Mutating a minibinder against a MazG-like protein

The target was an NTP pyrophosphohydrolase MazG-like domain-containing protein, and the sequence used may represent one domain of it. The site was largely helical, with a hydrophobic patch beside a stretch rich in acidic side chains.

Target sequence: MDIQEYQEWISAFYKDRGWYSLSPFIRVNFLSEETGEVARAIRSIEIGRDRPDEEKQNSKEQLQNLTEELGDVLDNIFILADKYNIHLEDILTANKKKLLDRFHP

The starting design was a 92-residue minibinder with four helices: GLSFRERLAAMLTEEDNKQVYEYMLKPLDMFKADVEKAAKEKGGEEKANKIFKEIKELKEELKAAEKAGPKNAMKYFRGFKAIKRARRRFAR

Backbone model:
Amino acid sequence: MDIQEYQEWISAFYKDRGWYSLSPFIRVNFLSEETGEVARAIRSIEIGRDRPDEEKQNSKEQLQNLTEELGDVLDNIFILADKYNIHLEDILTANKKKLLDRFHP
Amino acid sequence: GLSFRERLAAMLTEEDNKQVYEYMLKPLDMFKADVEKAAKEKGGEEKANKIFKEIKELKEELKAAEKAGPKNAMKYFRGFKAIKRARRRFAR
């Protein structure tokens, strides 16, 4: 899947549900929450459970949860980028160039 | 002092507070409807009632947060996490 096509698709998906119009401050708060869910998913994998009051999950469920939370993080990033007219492909291209320039003799 | 998450939530305006409250109600109502349909079709009324109680308690928390204003906006983001976890349990 083309990353630019996905950004367009997820933006349309959010618009159809009235989620796109949420202010950037709300969106960044959701991004922060989803990052916390990634941390929780990783803790569950590495320690066996995240909290004493939660049921244990098997390895397959743990990986599915982490995958879902990573996707949620990406979607929030995609929407924020789109709201500021930033293309994801341009983000990736610029970041790759930055790293190659800084860490090549 | 305020935590990073509390400072981030404090950036919300009064209009943001109203918007996020309404945003959170829709997923809750949809989740309740999904659980009602599954209970009528497949049974599991005891599990469904537990979920209904969780949804009711969360809606009460969100309504209280809406009345209190943006300073209590953290409850929306905690509620969103709770809905996601409950839906995940329900889908399994």

All structures and binding effects described here were predicted by computation, and none was measured. In each round, a script mutated the best design so far, called the template, and the variant was compared with it.

Round 1. Binder Ala82, on helix 4 and without steady target contact, was mutated to Lys. In the prediction, the variant looked like neither a better nor a worse binder than the template. Lys82 also found no steady partner, which probably explained why the added charge mattered little. The mutation was not kept.

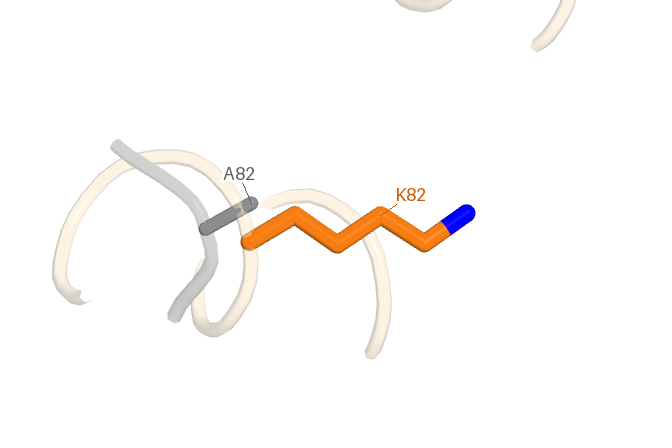
Ala82 to Lys, with the old side chain gray and the new one orange; target residues, blue in close-ups, are too distant to be drawn here. In every panel, a dashed line is a polar contact in that particular model; the description keeps to bonds found in a majority of the models.

Round 2. The binder mutations were Val20 to Gln, Met24 to Val, Lys84 to Asn and Arg92 to Tyr. On helix 2, Val20 had rested against target Ile26 and Phe30, and Met24 had grazed Phe30. Lys84 on helix 4 had formed salt bridges with target Glu34, Glu69 and Asp72, while the terminal Arg92 had brushed Glu61 and Gln64. Probably, going by the model, these mutations left the binder holding the target less tightly, and they were dropped. No reliable pose emerged. A polar group on the hydrophobic patch and the loss of a well-paired charge were both plausible causes.

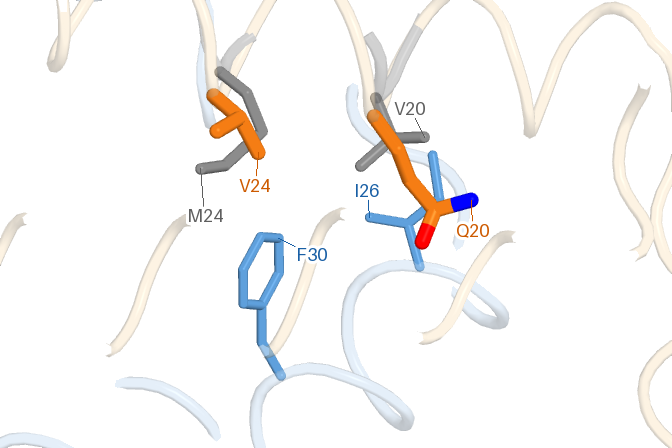
Val20 to Gln and Met24 to Val beside target Ile26 and Phe30, with the variant laid onto the template's pose.

Round 3. Helix 4 received Phe80 to His and Lys81 to Arg. Phe80 had leaned on target Phe30, and Lys81 had paired with target Glu33 and Glu37, close to the like charge of Arg40. The variant was predicted to bind about equally well, so the template stood. His80 still met Phe30 and added a hydrogen bond to target Glu34, whereas Arg81 lay against Glu33 and Glu37 but bridged only the former. Small gains and losses may have cancelled.

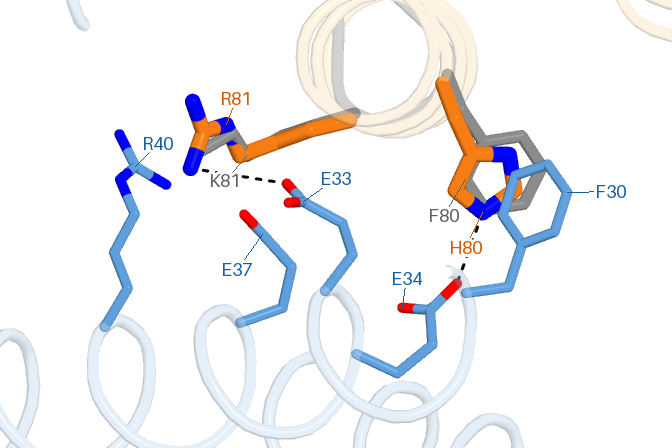
Lys81 to Arg and Phe80 to His with target Phe30, Glu33, Glu34, Glu37 and Arg40.

Round 4. Asp16 to Met changed a helix 2 residue that had hydrogen-bonded to target Ser23 and touched Ile26. For this mutation, the model expected binding to fall sharply, and it was discarded. The variant could not be placed with confidence. The likely reason was that this spot, where a target loop enters a helix, suited a polar, acidic group much better than a hydrophobic one.

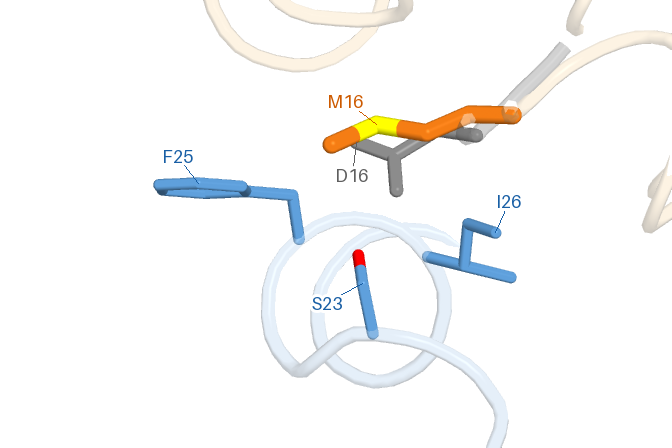
Asp16 to Met with target Ser23, Phe25 and Ile26.

Round 5. Met11 to Leu on helix 1 was combined with Gln19 to Asn on helix 2. Met11 had contacted target Phe25, and Gln19 had lain along target Leu22 and Ile26. There was reason to expect that the pair made binding weaker, and neither was kept. The bound arrangement was uncertain. Both mutations preserved chemical character while shortening the side chain, so lost reach toward the hydrophobic patch was a possible cause.

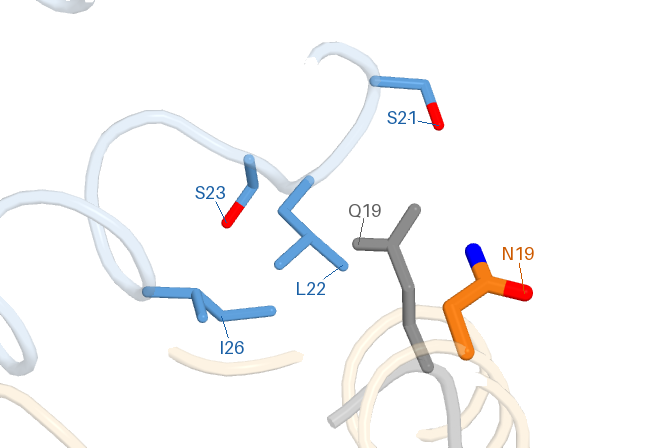
Gln19 to Asn with target Ser21, Leu22, Ser23 and Ile26.

Round 6. The mutations were Arg5 to Ile and Glu6 to Gln on helix 1, with Asp16 to Glu and Glu22 to Gln on helix 2. Arg5 had formed a salt bridge with target Glu33, Asp16 had engaged target Ser23 and Ile26, and the two glutamates had lacked steady partners. The modelled variant looked no better and no worse a binder than the template, which was retained. The pose shifted, with Ile5 meeting target Phe25 and Glu16 touching Ile26 without the Ser23 hydrogen bond. New hydrophobic contact may have offset lost polar ones, and the acid at position 16 may have mattered more than that particular bond.

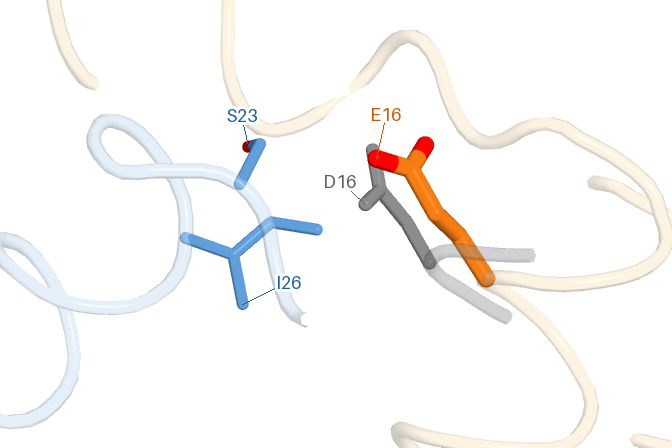
Asp16 to Glu with target Ser23 and Ile26, with the old binder laid onto the new pose.

Round 7. Arg85 to Gln altered a helix 4 residue that had paired with target Glu37 while sitting near target Arg40. Probably, as computed, the mutation left the binder attached just as tightly, and it was not adopted. Gln85 hydrogen-bonded to Glu37, and binder Lys81 lost its salt bridge to target Glu33. Relief of the repulsion from Arg40 may have balanced the weaker charge pairing.

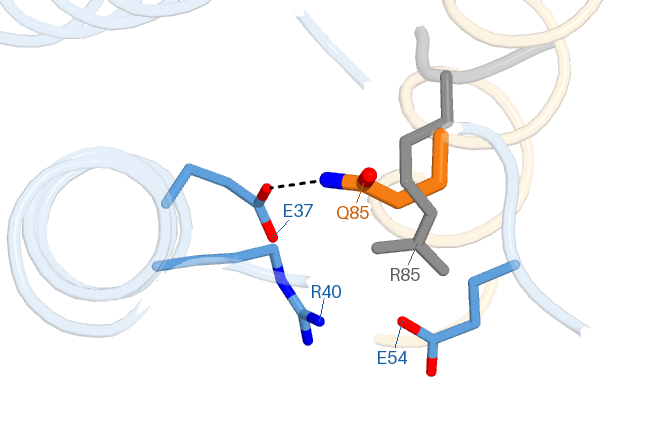
Arg85 to Gln with target Glu37, Arg40 and Glu54.

Round 8. The binder received Arg5 to Ser and Phe77 to Tyr. Arg5 had paired with target Glu33, and Phe77 on helix 4 had sat against target Asn29 and Phe30. The variant bound worse, by prediction, and was set aside. It gave no dependable pose. Serine could not have maintained the salt bridge, but this round alone could not separate that loss from the effect of the added tyrosine hydroxyl.

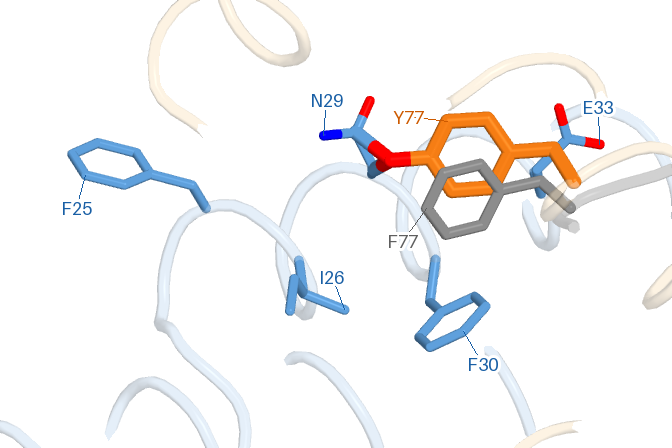
Phe77 to Tyr with target Phe25, Ile26, Asn29, Phe30 and Glu33.

Round 9. Binder Asp16 to Leu was paired with Lys81 to Arg. Asp16 had contacted target Ser23 and Ile26, and Lys81 had bridged target Glu33 and Glu37. For this pair, the model expected binding to fall steeply, so the template was unchanged. New contacts could not be assigned reliably. Leu16 was the likelier cause, since Arg81 had been tolerated in round 3 and another hydrophobic residue at position 16 had been damaging by itself in round 4.

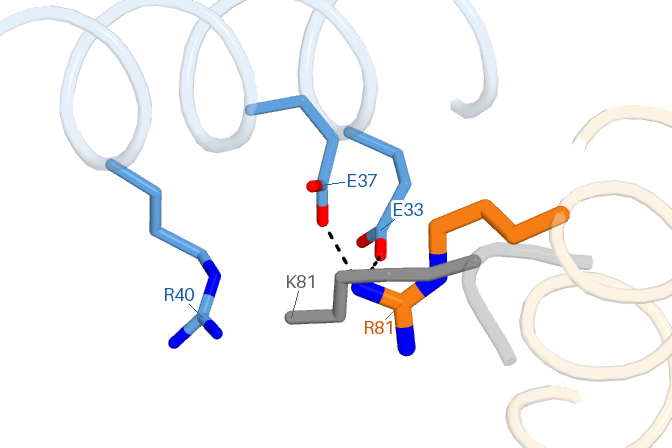
Lys81 to Arg with target Glu33, Glu37 and Arg40.

Round 10. Binder Phe77, whose ring had rested on target Asn29 and Phe30, was mutated to Tyr alone. There was reason to expect that this made binding much stronger, and the variant became the template. Tyr77 lay against target Phe30 and Glu33 and hydrogen-bonded to Glu34. Binder Met74 settled onto target Asn29, Phe30 and Glu33, while binder Phe80 left Phe30. A ring with a polar tip plausibly suited this border between hydrophobic and acidic surfaces, and the repacking may have contributed. In hindsight, the loss in round 8 pointed to Ser5, alone or in that combination.

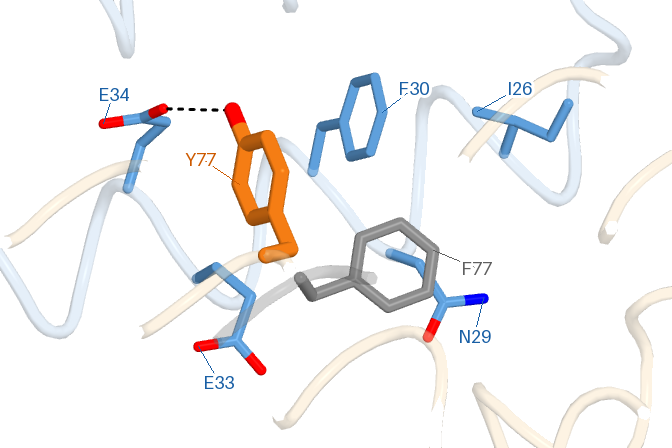
Phe77 to Tyr with target Ile26, Asn29, Phe30, Glu33 and Glu34.

Round 11. Helix 4 received Ala82 to Lys and Arg85 to Lys. Ala82 had made no lasting contact, while Arg85 had paired with target Glu37 and pressed against Arg40. The variant looked, in the model, like an equivalent binder to the template and was not kept. Lys82 stayed unengaged, and Lys85 bridged target Glu37 and Glu69. Binder Arg88 lost its own bridge to Glu69, suggesting that the charge pairs had merely been redistributed.

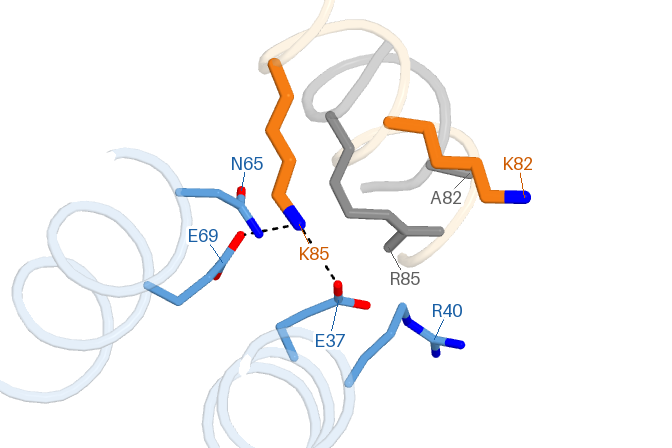
Arg85 to Lys and Ala82 to Lys with target Glu37, Arg40, Asn65 and Glu69.

Round 12. The binder mutations were Leu12 to Asn and Arg85 to Trp. Leu12, in the loop after helix 1, had nestled against target Phe25 and Ile26, and Arg85 had contacted target Glu37 and Arg40. Probably, on the computed evidence, the pair left the binder holding far less tightly, and it was rejected. No trustworthy pose was obtained. Position 85 had already tolerated Gln and Lys, which cast suspicion on the loss of hydrophobic Leu12, although the bulk of Trp could also have been responsible.

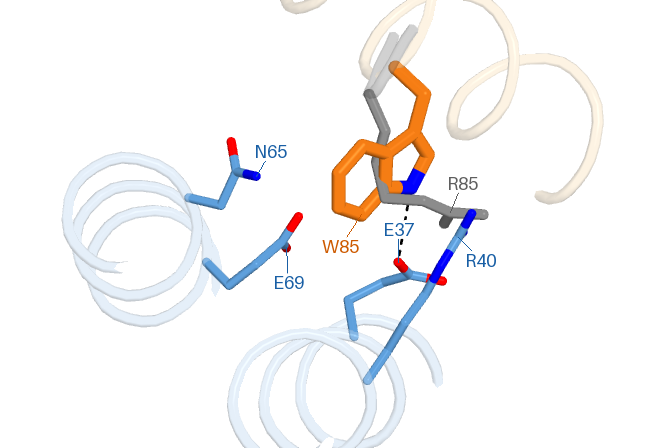
Arg85 to Trp with target Glu37, Arg40, Asn65 and Glu69.

Round 13. The binder received Arg5 to Lys, Lys81 to Leu, Lys84 to Arg and Arg85 to Lys. In the current template, Arg5 had engaged target Glu33 and the Ser32 backbone. Lys81 had taken over the salt bridges to target Glu34, Glu69 and Asp72, leaving Lys84 just grazing Asp72, and Arg85 had contacted target Glu37 and Arg40. The variant was predicted to bind better and became the template, with all four mutations. Arg84 now bridged Glu34, Glu69 and Asp72, while Leu81 lay across Glu33, Glu34 and Glu37. Lys5 kept the Glu33 bridge, and Lys85 reached target Glu54. The broad, charged head of arginine may have suited the acidic cluster while leucine covered the glutamates' carbon stems, but no mutation was isolated. Binder Tyr77 lost its hydrogen bond to Glu34, so that bond appeared dispensable.

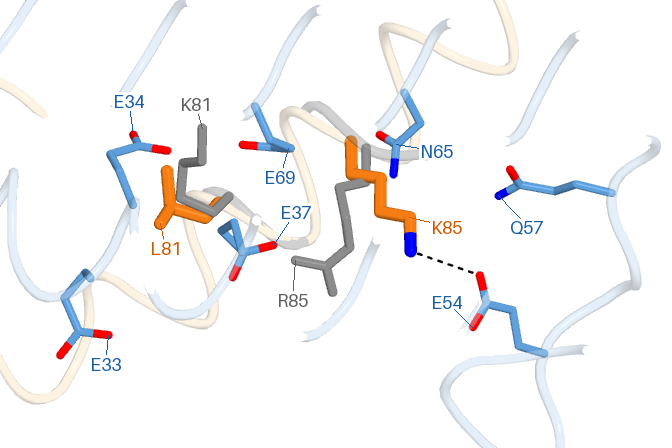
Lys81 to Leu and Arg85 to Lys with target residues including Glu33, Glu34, Glu37, Glu54 and Glu69.

Round 14. Leu8 to Thr on helix 1 accompanied Arg88 to Ser on helix 4. The Leu8 backbone had hydrogen-bonded to target Asn29, and Arg88 had bridged target Glu69 and Asp72. For these mutations, the model expected binding to fall, and they were dropped. Thr8 kept the backbone bond, added another to Asn29 and touched target Val28. Ser88 only skimmed target Glu68, and binder Arg84 lost its bridge to Glu69. Poorer charge pairing on helix 4 probably outweighed anything gained on helix 1.

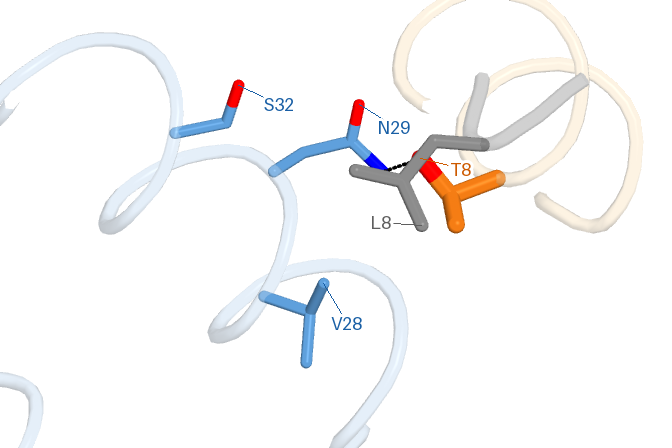
Leu8 to Thr with target Val28, Asn29 and Ser32.

Round 15. Pro27 to Asn on helix 2 was combined with Ala82 to Lys on helix 4. Neither old residue had been in steady contact with the target. There was reason to expect that the pair made binding stronger, and both entered the template. Asn27 only brushed target Trp19, and Lys82 scarcely reached target Arg51, so their own contacts did not explain the gain. Elsewhere, binder Arg89 and Arg92 gained salt bridges to target Glu61. Removing a helical proline might have eased the fit, but Lys82, though neutral in earlier templates, could not be ruled out.

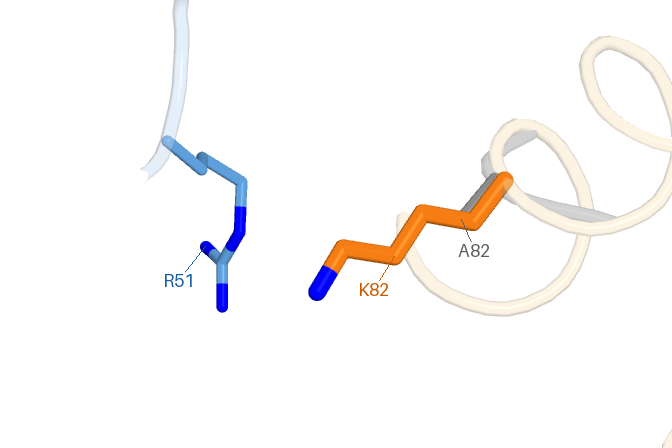
Ala82 to Lys with target Arg51.

Round 16. Binder Lys82, in marginal contact with target Arg51, was mutated to Arg. As modelled, the variant looked like neither a stronger nor a weaker binder, and Lys82 stayed. Arg82 lay against Arg51, so any benefit from closer packing may have been offset by repulsion between the positive charges.

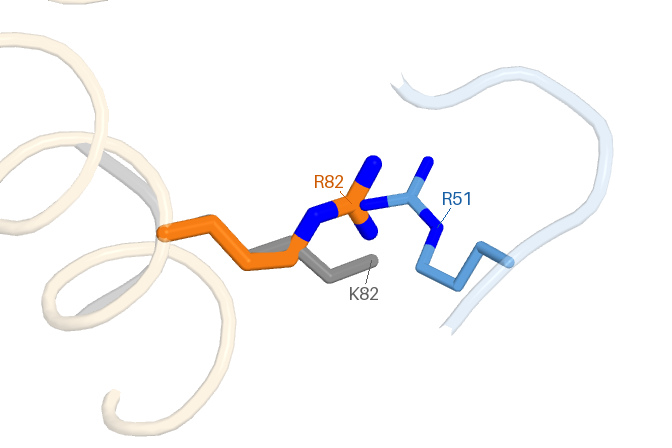
Lys82 to Arg with target Arg51.

Round 17. The binder mutations were Leu12 to Tyr, Met74 to Leu, Lys82 to Pro and Arg89 to Tyr. Leu12 had covered target Phe25 and Ile26. On helix 4, Met74 had met target Asn29 and Phe30, and Lys82 had grazed Arg51. Arg89 had bridged target Glu54 and Glu61, bonded to the Glu55 and Lys56 backbone and touched Gln57. Probably, by the model's account, this set left the binder gripping far less tightly, and it was discarded. Tyr12 kept its hydrophobic partners and bonded to Asn29, Leu74 moved to target Glu33, and Pro82 still grazed Arg51. Tyr89 lay against target Gln57, Glu61 and Asn65 without arginine's polar bonds. That loss and a proline within helix 4 were plausible causes, though all four mutations remained suspects.

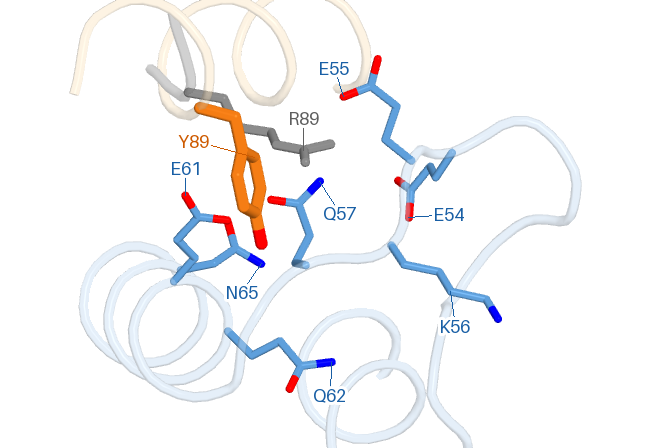
Arg89 to Tyr with target residues including Glu54, Glu55, Lys56, Gln57 and Glu61.

Round 18. The binder received Ala9 to Thr, Leu12 to Phe, Tyr23 to Phe and Arg84 to Tyr. The Ala9 backbone had bonded to target Asn29, and Leu12 had contacted target Phe25 and Ile26. Tyr23 on helix 2 had sat among target Trp19, Leu22 and Phe30, and Arg84 had bridged the acidic cluster. The variant bound much worse, according to the prediction, and was not kept. Both phenylalanines preserved the hydrophobic contacts, but Thr9 only brushed Asn29 and Tyr84 hardly reached target Asp72. The lost salt bridges and backbone bond offered the likeliest explanation.

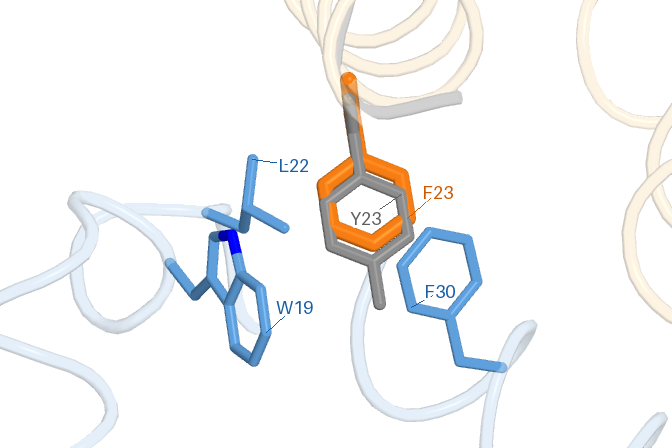
Tyr23 to Phe with target Trp19, Leu22 and Phe30.

The best design overall was the template from round 15. It carried Arg5 to Lys, Pro27 to Asn, Phe77 to Tyr, Lys81 to Leu, Ala82 to Lys, Lys84 to Arg and Arg85 to Lys. It was predicted to bind far better than the start, with a confidently modelled interface.

Final sequence: GLSFKERLAAMLTEEDNKQVYEYMLKNLDMFKADVEKAAKEKGGEEKANKIFKEIKELKEELKAAEKAGPKNAMKYYRGFLKIRKARRRFAR

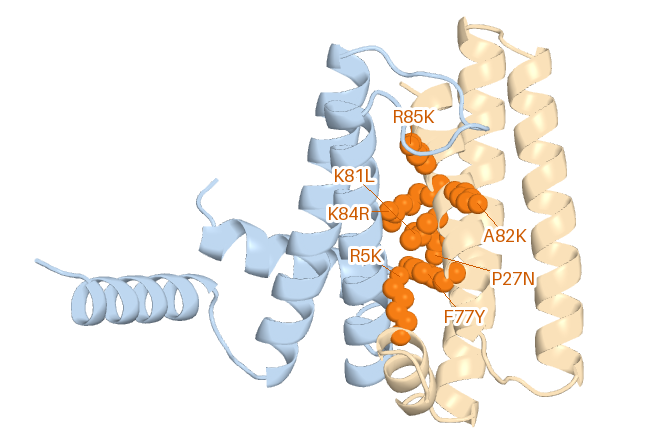
The whole final complex, with the target pale blue, the binder pale orange and side chains that differ from the start shown as orange spheres.

The predictions favored a binder matched to both parts of the site. Over target Trp19, Leu22, Phe25, Ile26 and Phe30, they favored hydrophobic or aromatic side chains at binder positions 11, 12, 20, 23 and 74, with an acid at position 16 near target Ser23. At the border with the acidic surface, they favored Tyr77, the only gain traced to a single mutation. Beyond it, the favored arrangement had Leu81 against the target's glutamate stems, a basic residue at position 5 for target Glu33, Arg84 and Arg88 at the Glu34, Glu69 and Asp72 cluster, and Arg89 and Arg92 toward target Glu54, Glu61 and Glu68. Binder positions 82 and 85 tolerated several side chains. The clearest thing to avoid was a hydrophobic residue at position 16. On the weaker evidence of combined mutations, the predictions also disfavored polar amides at 12 or 20, serine at 5, proline within helix 4, and removal of the positive charge at 84, 88 or 89.